The target is cyclic pyranopterin monophosphate synthase from Alphaproteobacteria, an enzyme of molybdenum cofactor biosynthesis. The site is a helical surface with nonpolar and basic side chains, bordered by loops and a strand.

Target sequence, possibly a single domain: MENRFSHLDKKGNARIVNISKKKKSSRYAKAQATIWLSSKIISMIKNDAFKKGNVISVARIAGIMGAKQTSNLIPLCHNISLDSSEINFRLLEEELEIVSIVQSEEKTGVEMEALTAVSISALTIYDMVKGVDKSVYIKDIFLLEKKGGKTGDYKK

Starting binder, a 69-residue minibinder: DENIELAKLIASKLKELGAKFESVISERIGRALIAVYDEDITESEFDDERIKKAFRENKDKSPVRVITL

Computed backbone of the complex, before any changes:
């Protein structure tokens, strides 16, 4: 049964009512953050040499927490339940790539949850390494892929 | 301190269960994080009331339960 609103145009003519109620559907999003790190820091991460703890482990858990907290941080995002959140890390010569994959069965997409996940992971890495090398910086944060919803799919 | 001891106990019990989990325990900072990736692991798997309380206080397992101490 469709929701109906009684809006009229400026002239008082009936308008086709915009259906505000959406059905849940499968949602998928993939996002990336890229951090520049000196080769010294990359080596330290590989060797688990930071006193605060394993950099990758802390960043993964932080990103999972970030995805869950997205509606509390991004004011116009709906509160949604996530079915899966996966965060993967790829250490390169002077970069660390962080990739999140988020899935849900929901009325709205999960691209902001995926973006928040990698953003919080990146900030966590920044925080953990800045005391050793202040030259660290986050290069970019962007959406890689989105599936589901009426606006269709996206792939970078 | 007592949060660190509890975190170590939780990690030990999860290991005994063969659970998929990830833990970071920082004695220097006095904080711990435990991500429990196995969705089937709940407070009912444990006899220790402190562990049961930690699971109940971190009951949101969607998509991964994270226990913060």
């Amino acid at each position: 049964m469709e929701n109906r609103f009684s809006h009229l145009d400026k002239k008082g003519n009936a308008r086709i009512v915009n259906i505000s109620k959406k059905k849940k559907s499968s949602r998928y999003a993939k996002a990336q953050a890229t951090i520049w790190l000196s080769s010294k820091i990359i080596s330290m991460i590989k060797n688990d040499a930071f006193k605060k703890g394993n950099v990758i482990s802390v960043a993964r858990i932080a990103g999972i927490m970030g995805a869950k907290q997205t509606s509390n941080l991004i004011p116009l995002c709906h509160n949604i339940s996530l079915d899966s959140s996966e965060i993967n890390f790829r250490l390169l010569e002077e970069e660390l790539e962080i990739v999140s994959i988020v899935q849900s069965e929901e009325k709205t997409g999960v691209e902001m949850e995926a973006l928040t996940a990698v953003s919080i992971s990146a900030l966590t890495i920044y925080d953990m390494v800045k005391g050793v090398d202040k030259s660290v910086y986050i290069k970019d944060i962007f959406l890689l892929e989105k599936k589901g919803g009426k606006t269709g799919d996206y792939k970078k | 301190d007592e949060n660190i001891e509890l975190a170590k106990l939780i990690a030990s019990k999860l290991k005994e269960l063969g659970a998929k989990f990830e833990s970071v325990i920082s004695e220097r900072i006095g904080r711990a994080l435990i991500a429990v990736y196995d969705e089937d692991i709940t407070e009912s798997e444990f006899d220790d009331e402190r562990i049961k309380k930690a699971f109940r206080e971190n009951k949101d397992k969607s998509p991964v339960r994270v226990i913060t101490l």

All structures, and all gains or losses in binding, are computed rather than measured. Every mutation is in the binder, and each candidate is built on and compared with the running best, initially the starting design.

## Candidate 1

The mutations are tyrosine 37 to leucine, glutamate 39 to arginine and arginine 65 to tyrosine. Tyr37, in a loop, rests against target Ile64, while the other two only graze target Asp83 and Lys68, respectively. By the model, the candidate is much less likely to bind. It has no reliable placement, so contacts cannot explain the loss, though leucine may lack the ring's reach.

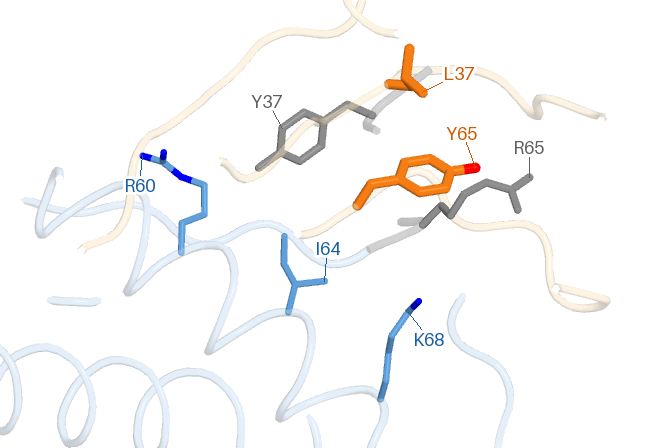
Tyrosine 37 to leucine and arginine 65 to tyrosine, overlaid on the earlier pose near target Arg60, Ile64 and Lys68, with old side chains gray, new ones orange and target residues blue. Dashes in these pictures mark polar contacts in a single prediction; the discussion ignores those that don't recur across predictions.

## Candidate 2

Three loop residues change: glutamate 39 to lysine, aspartate 60 to serine and valine 64 to isoleucine. Glu39 is peripheral, Asp60 forms a salt bridge with target Lys68, and Val64 touches target Ile64. Both Asp60 and Val64 also make backbone hydrogen bonds to that lysine. The model finds binding less likely. Lys39 makes no lasting contact, Ser60 hydrogen-bonds to target Lys68, and the new isoleucine keeps valine's contacts and adds target Ser85. However, the salt bridge is gone and binder Pro63 leaves target Leu82, Ser84 and Ser85, losses that probably outweigh the gain.

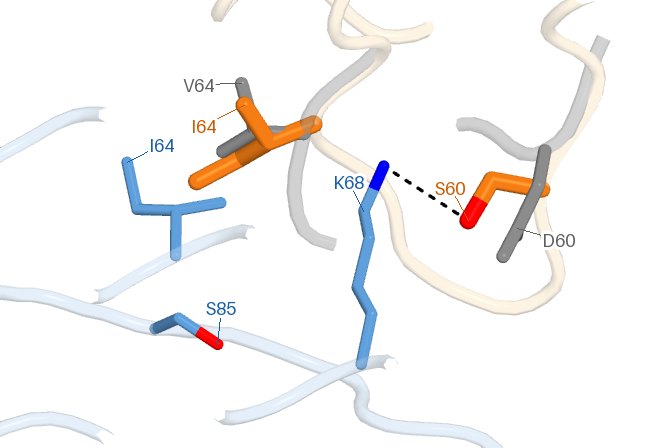
Valine 64 to isoleucine and aspartate 60 to serine, with target Ile64, Lys68 and Ser85.

## Candidate 3

This candidate combines valine 24 to leucine, proline 63 to serine and valine 64 to isoleucine. Val24, on the first strand, lies against target Ser57 and Val58. Pro63 nestles among target Lys68, Leu82, Ser84 and Ser85, and Val64 meets target Ile64 and Lys68. Binding becomes far less likely in the model, and the pose is uncertain. Larger side chains may crowd the interface, and serine may loosen a loop that proline stiffens.

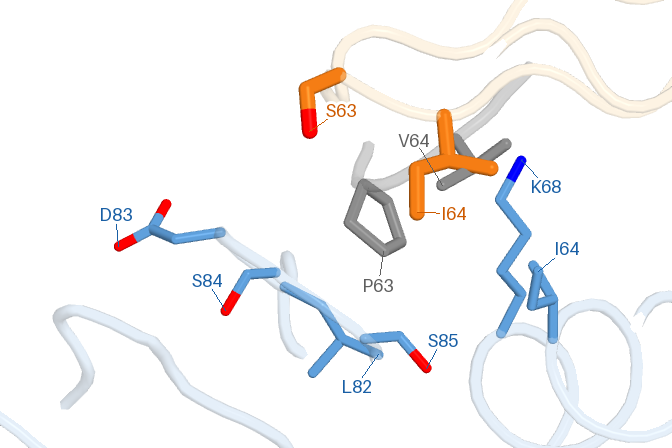
Proline 63 to serine and valine 64 to isoleucine, overlaid on the earlier pose near target Ile64, Lys68 and Leu82 through Ser85.

## Candidate 4

The mutations are glutamate 39 to arginine, at the fringe near target Asp83, and valine 64 to leucine, against target Ile64 and Lys68. The result is predicted to be less likely to bind. The binder shifts, neither new residue holds a contact, and its Pro63 separates from target Leu82, Ser84 and Ser85. Leucine's longer shape may fit poorly where valine sits.

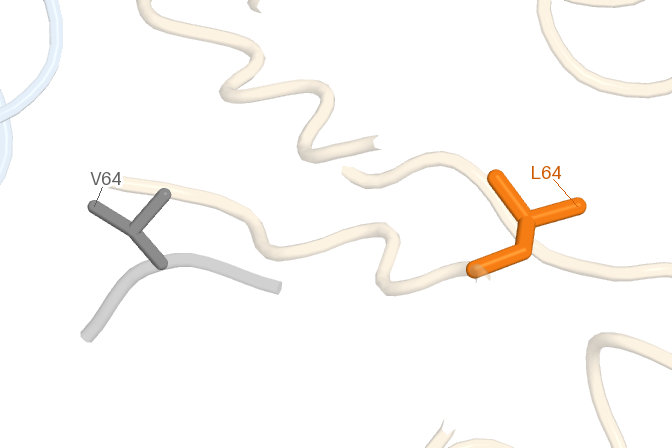
Valine 64 to leucine, with the old binder overlaid on the new pose and no target residue near enough to draw.

## Candidate 5

One loop receives aspartate 60 to tyrosine, serine 62 to tryptophan and proline 63 to glutamine. Asp60 pairs with target Lys68, Ser62 hydrogen-bonds to target Ser81, and Pro63 sits by target Lys68, Leu82, Ser84 and Ser85. The computed likelihood of binding falls, and no dependable pose emerges. The loop gains bulk while losing a charge and a rigid residue, any of which could matter.

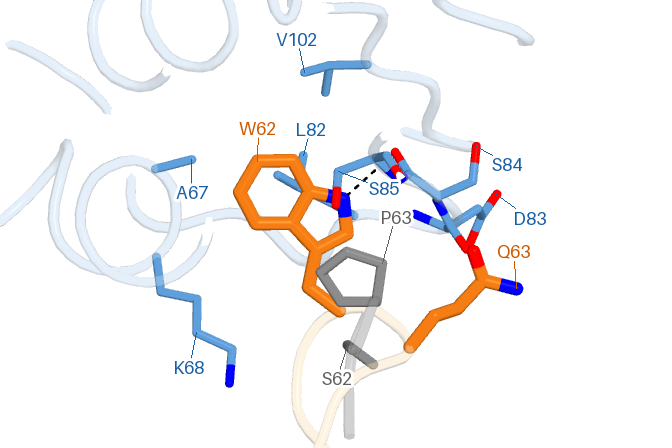
Proline 63 to glutamine and serine 62 to tryptophan, near target Lys68 and Leu82 through Ser85.

## Candidate 6

Here valine 24 to histidine accompanies proline 63 to glutamine. Val24 faces target Ser57 and Val58, while Pro63 lies between target Lys68 and the stretch around Ser84. The model rates this candidate less likely to bind and cannot place it with confidence. Both mutations exchange a compact nonpolar residue for a larger polar one, which plausibly disrupts close packing.

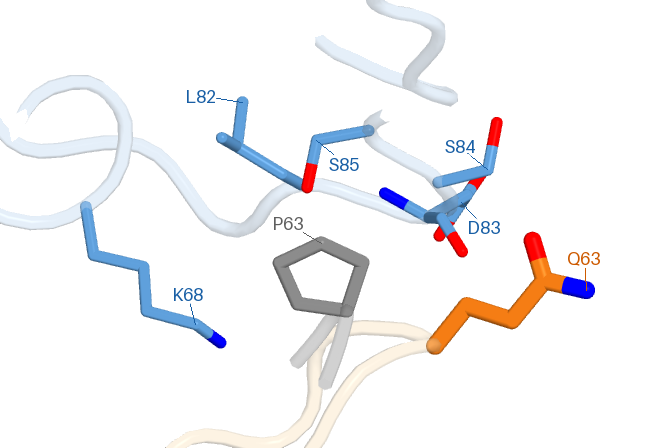
Proline 63 to glutamine, with target Lys68 and Leu82 through Ser85.

## Candidate 7

The mutations are valine 24 to leucine, alanine 35 to glycine and arginine 65 to tyrosine. Val24 contacts target Ser57 and Val58, Ala35 on the second strand contacts target Ile61, and Arg65 brushes target Lys68. Modelled binding is much less likely, with the orientation unresolved. Leucine may be too large, while glycine removes a methyl group and tends to destabilize strands.

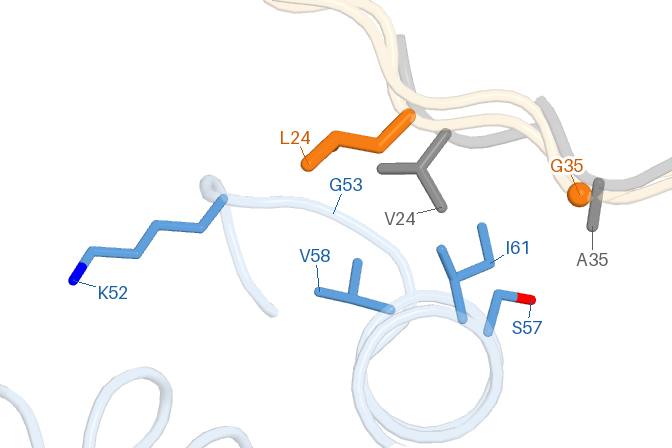
Valine 24 to leucine and alanine 35 to glycine, near target Ser57, Val58 and Ile61.

## Candidate 8

Two strand residues change: glutamate 22 to leucine and valine 66 to threonine. Glu22 touches and hydrogen-bonds to target Ser57 and forms a salt bridge with target Arg60. Val66, on the third strand, covers target Ile61 and Met65. The predicted chance of binding drops sharply. Without a trustworthy pose the cause is unclear, but threonine's hydroxyl may suit this nonpolar patch poorly.

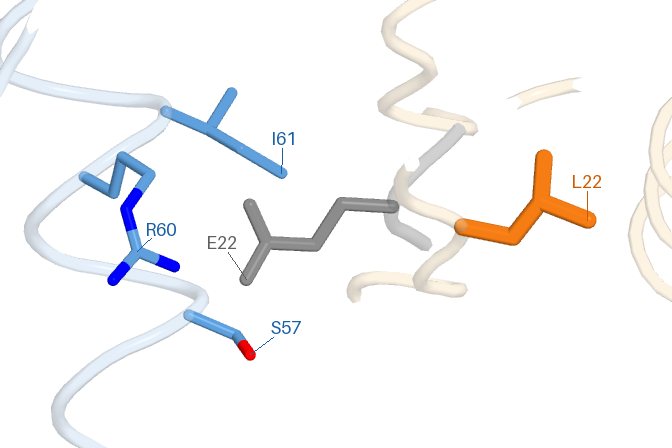
Glutamate 22 to leucine, overlaid on the earlier pose near target Ser57, Arg60 and Ile61.

## Candidate 9

This candidate pairs tyrosine 37 to valine with aspartate 60 to glutamine. The original residues engage target Ile64 and Lys68, respectively. It is far less likely to bind, by the model, and finds no settled position. Valine is much shorter than tyrosine and glutamine cannot form a salt bridge, so either could contribute.

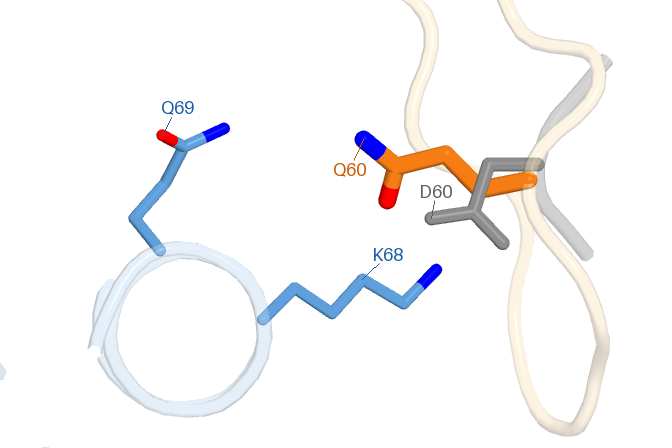
Aspartate 60 to glutamine, with target Lys68 and Gln69.

## Candidate 10

The mutations are proline 63 to asparagine and arginine 65 to aspartate. Pro63 fits against target Lys68, Leu82, Ser84 and Ser85, whereas Arg65 scarcely reaches that lysine. The model makes binding much less likely and leaves the pose in doubt. An acid near the target's lysine might seem helpful, but any benefit is apparently outweighed, perhaps by the loss of proline's shape.

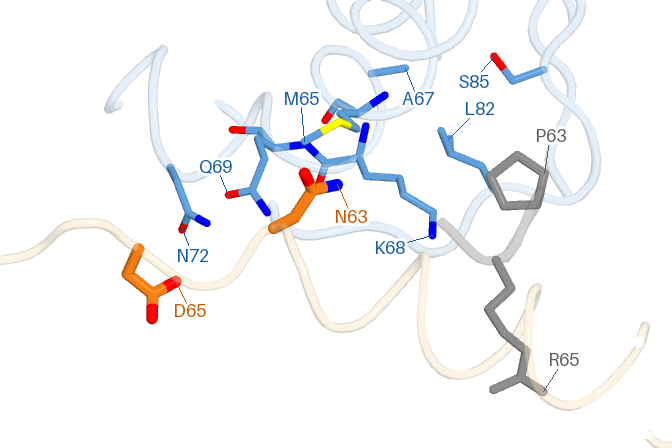
Proline 63 to asparagine and arginine 65 to aspartate, overlaid on the earlier pose near target Lys68, Leu82 and Ser85.

## Candidate 11

Glutamate 39 to tyrosine joins aspartate 60 to glutamate and valine 64 to glutamine. Glu39 skims target Asp83, the other two bond to target Lys68, and Val64 also touches target Ile64. Binding is computed to be less likely, with no clear pose. Although binder position 60 stays acidic, its added length or a polar residue facing the target's isoleucine may spoil the fit.

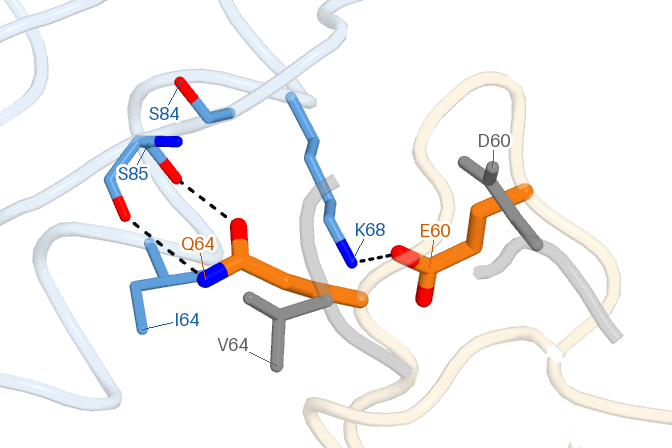
Valine 64 to glutamine and aspartate 60 to glutamate, near target Ile64, Lys68, Ser84 and Ser85.

## Candidate 12

The second strand receives leucine 33 to methionine and alanine 35 to serine. Both original residues lean on target Ile61. By the model, this version is less likely to bind. Met33 keeps that contact and binder Val24 gains it, but Ser35 nearly loses it. A hydroxyl is probably a poor partner for the target's isoleucine, though methionine's effect is not isolated.

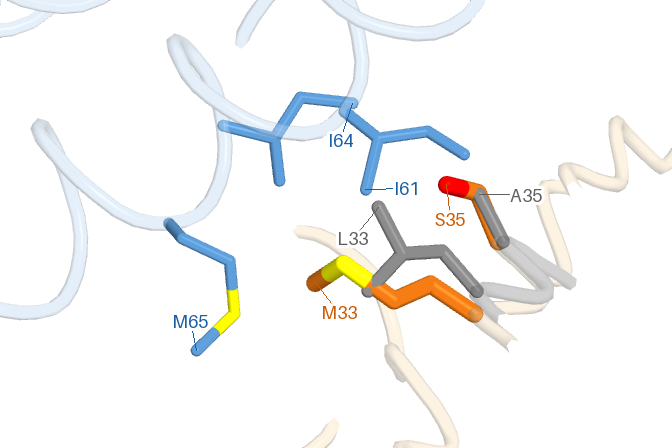
Leucine 33 to methionine and alanine 35 to serine, with target Ile61, Ile64 and Met65.

## Candidate 13

The mutations are glutamate 22 to leucine, alanine 35 to glycine and valine 66 to isoleucine. Glu22 bonds to target Ser57 and Arg60, Ala35 and Val66 share target Ile61, and Val66 also meets target Met65. The modelled likelihood of binding falls steeply, and placement is unreliable. Shrinking one residue and enlarging another may unsettle the surface facing the target's isoleucine.

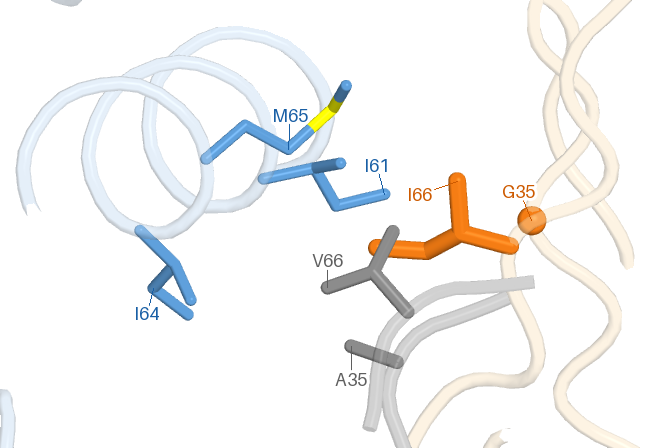
Valine 66 to isoleucine and alanine 35 to glycine, near target Ile61, Ile64 and Met65.

## Candidate 14

This candidate carries glutamate 22 to arginine, leucine 33 to phenylalanine and glutamate 39 to leucine. Glu22 pairs with target Arg60, Leu33 abuts target Ile61, and Glu39 grazes target Asp83. The model considers it much less likely to bind and offers no firm pose. Repulsion between the new arginine and the target's is a plausible, unconfirmed cause.

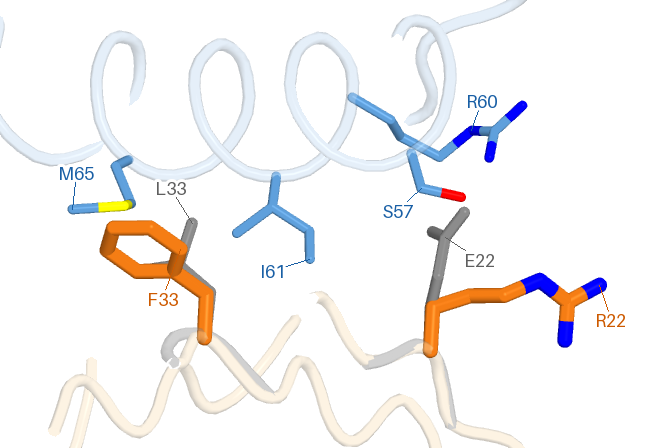
Glutamate 22 to arginine and leucine 33 to phenylalanine, overlaid on the earlier pose near target Ser57, Arg60, Ile61 and Met65.

## Candidate 15

The mutations are glutamate 22 to aspartate, alanine 35 to glutamate and valine 66 to proline. Glu22 reaches target Ser57 and Arg60, while the other two face target Ile61, with Val66 also on Met65. Binding is far less likely by the model, and the arrangement is uncertain. Position 22 keeps its charge, but Glu35 would put an acid against a nonpolar patch and Pro66 could disrupt its strand.

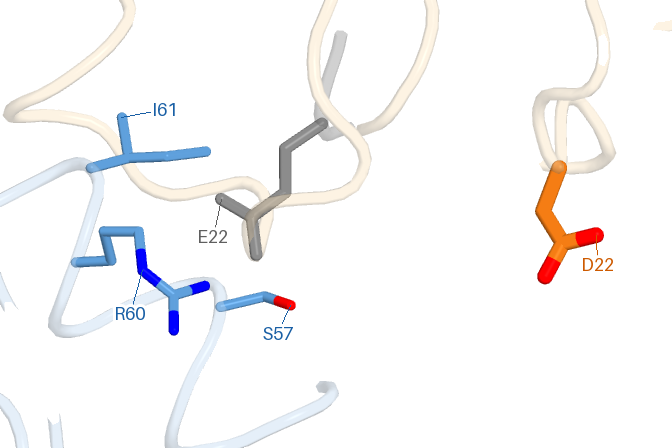
Glutamate 22 to aspartate, overlaid on the earlier pose near target Ser57, Arg60 and Ile61.

## Candidate 16

The mutations are valine 24 to alanine, arginine 28 to methionine and isoleucine 29 to methionine. Val24 contacts target Ser57 and Val58. In the following loop, Arg28 has no stable partner and Ile29 touches target Lys52. The model finds the candidate more likely to bind, so it becomes the running best with all three mutations.

Ala24 and Met29 preserve the earlier contacts, Met28 settles against target Lys51, and binder Ser26 gains a hydrogen bond to the backbone of target Lys52. Alanine may let the strand sit closer, and replacing arginine may relieve repulsion from the target's lysines. The individual contributions are unknown.

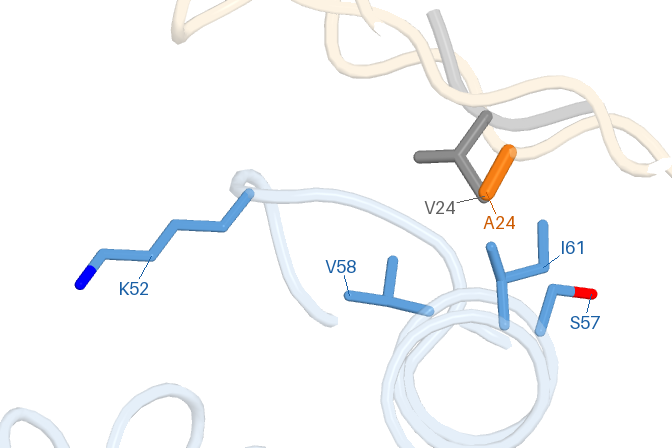
Valine 24 to alanine, with target Lys52, Ser57, Val58 and Ile61.

## Candidate 17

Here glutamate 22 to phenylalanine accompanies leucine 33 to tyrosine. Glu22 touches and bonds to both target Ser57 and Arg60, and Leu33 rests on target Ile61. The predicted likelihood of binding rises, and both mutations enter the running best.

Phe22 lies against target Arg60, possibly replacing the salt bridge with a cation–π interaction that leucine could not provide. Tyr33 spans target Ile61 and Met65, covering more nonpolar surface. Elsewhere, binder Lys20 forms a salt bridge with target Glu86, and binder Ala24 reaches target Ile61. Binder Tyr37 trades target Ile64 for a hydrogen bond to the backbone of target Ser85. Binder Ala35 loses target Ile61, and binder Asp60 loses its backbone bond to target Lys68. The gain may reflect this wider rearrangement and cannot be assigned to either ring alone.

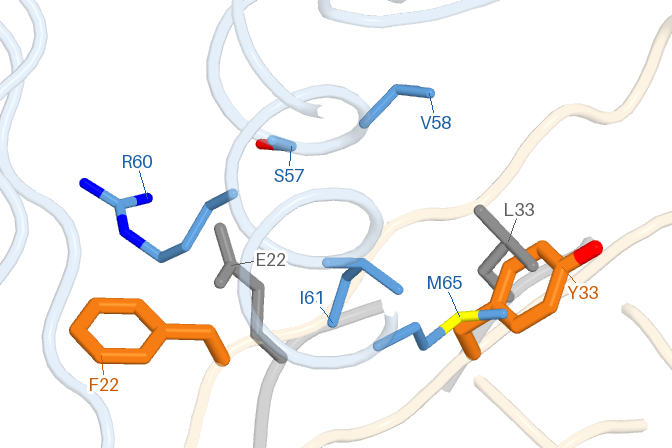
Glutamate 22 to phenylalanine and leucine 33 to tyrosine, near target Ser57, Arg60, Ile61 and Met65.

## Candidate 18

The first strand receives serine 23 to aspartate, alanine 24 to histidine and serine 26 to tyrosine. Ser23 brushes target Ser57, Ala24 fits against target Ser57, Val58 and Ile61, and Ser26 hydrogen-bonds to the backbone of target Lys52. The candidate is much less likely to bind, by the model, and lacks a credible pose. Two rings probably crowd a strand that lies close to the target.

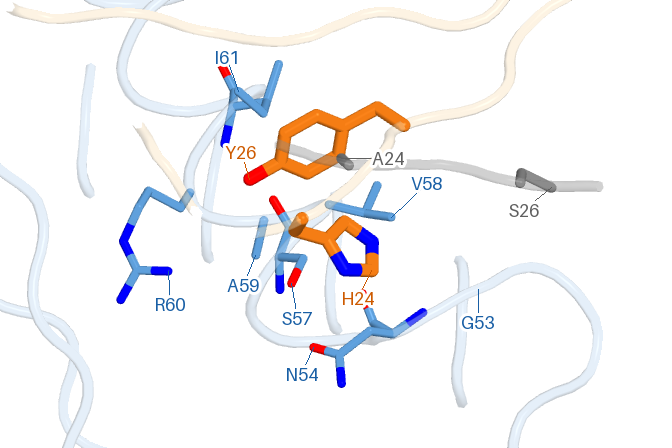
Alanine 24 to histidine and serine 26 to tyrosine, overlaid on the earlier pose near target Gly53, Ser57, Val58 and Ile61.

## Candidate 19

The mutations are methionine 28 to glutamate, tyrosine 37 to leucine and valine 64 to glutamate. Met28 lies along target Lys51 and Lys52. Tyr37 touches target Glu86 and bonds to the backbone of target Ser85, while Val64 meets target Ile64 and Lys68. In the model, binding becomes far less likely.

Glu28 keeps the lysine contacts without forming a salt bridge, and Leu37 has no lasting partner. Glu64 retains the backbone bond to target Lys68 but leaves target Ile64 for Ser84 and Ser85, hydrogen-bonding to the latter. The binder also loses its Lys20 salt bridge to target Glu86 and its Ser62 backbone bond to target Lys68. The new polar contacts apparently do not offset these losses.

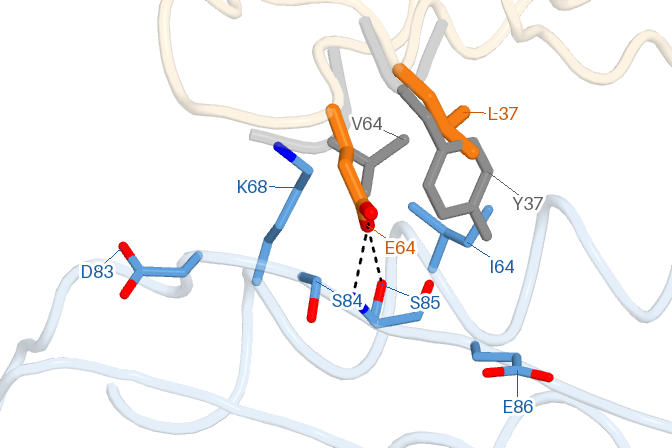
Valine 64 to glutamate and tyrosine 37 to leucine, with target Ile64, Lys68 and Asp83 through Glu86.

## Final design

The overall best is candidate 17, which differs from the start by Phe22, Ala24, Met28, Met29 and Tyr33. By the model, it is far more likely to bind than the starting design, and its interface is confidently predicted.

Final sequence: DENIELAKLIASKLKELGAKFFSAISEMMGRAYIAVYDEDITESEFDDERIKKAFRENKDKSPVRVITL

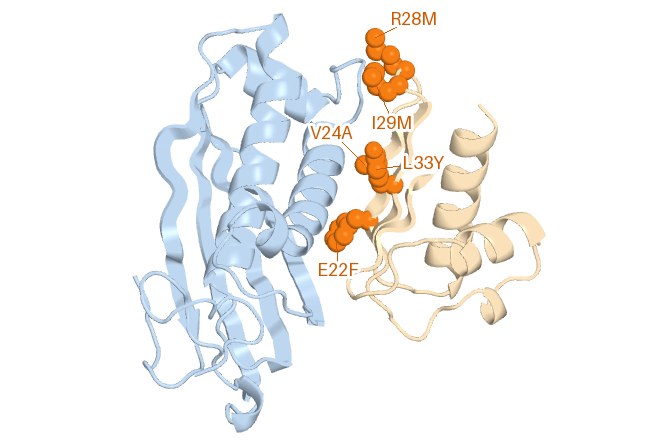
The final complex, with the target pale blue, the binder pale orange and side chains that differ from the start as orange spheres.

The predictions favor a close-fitting, largely nonpolar binder face over target Val58, Ile61, Ile64 and Met65, supplied by binder Ala24, Tyr33, Val64 and Val66. They also favor binder Phe22 against target Arg60, and a methionine at binder position 28 along target Lys51 and Lys52, supported by the hydrogen bond from binder Ser26. At the other end, binder Asp60, Ser62, Pro63 and Val64 hold target Lys68 through a salt bridge and backbone hydrogen bonds, while binder Tyr37 and Lys20 engage target Ser85 and Glu86.

Because mutations always come in groups, the cautions are inferences. On the binder, the predictions disfavor side chains larger than valine at positions 24 and 64, a positive charge at 22, and glycine or polar residues at 35. Every candidate that replaces binder Tyr37, Asp60, Pro63 or Val66 is also predicted less likely to bind, so these residues are best retained.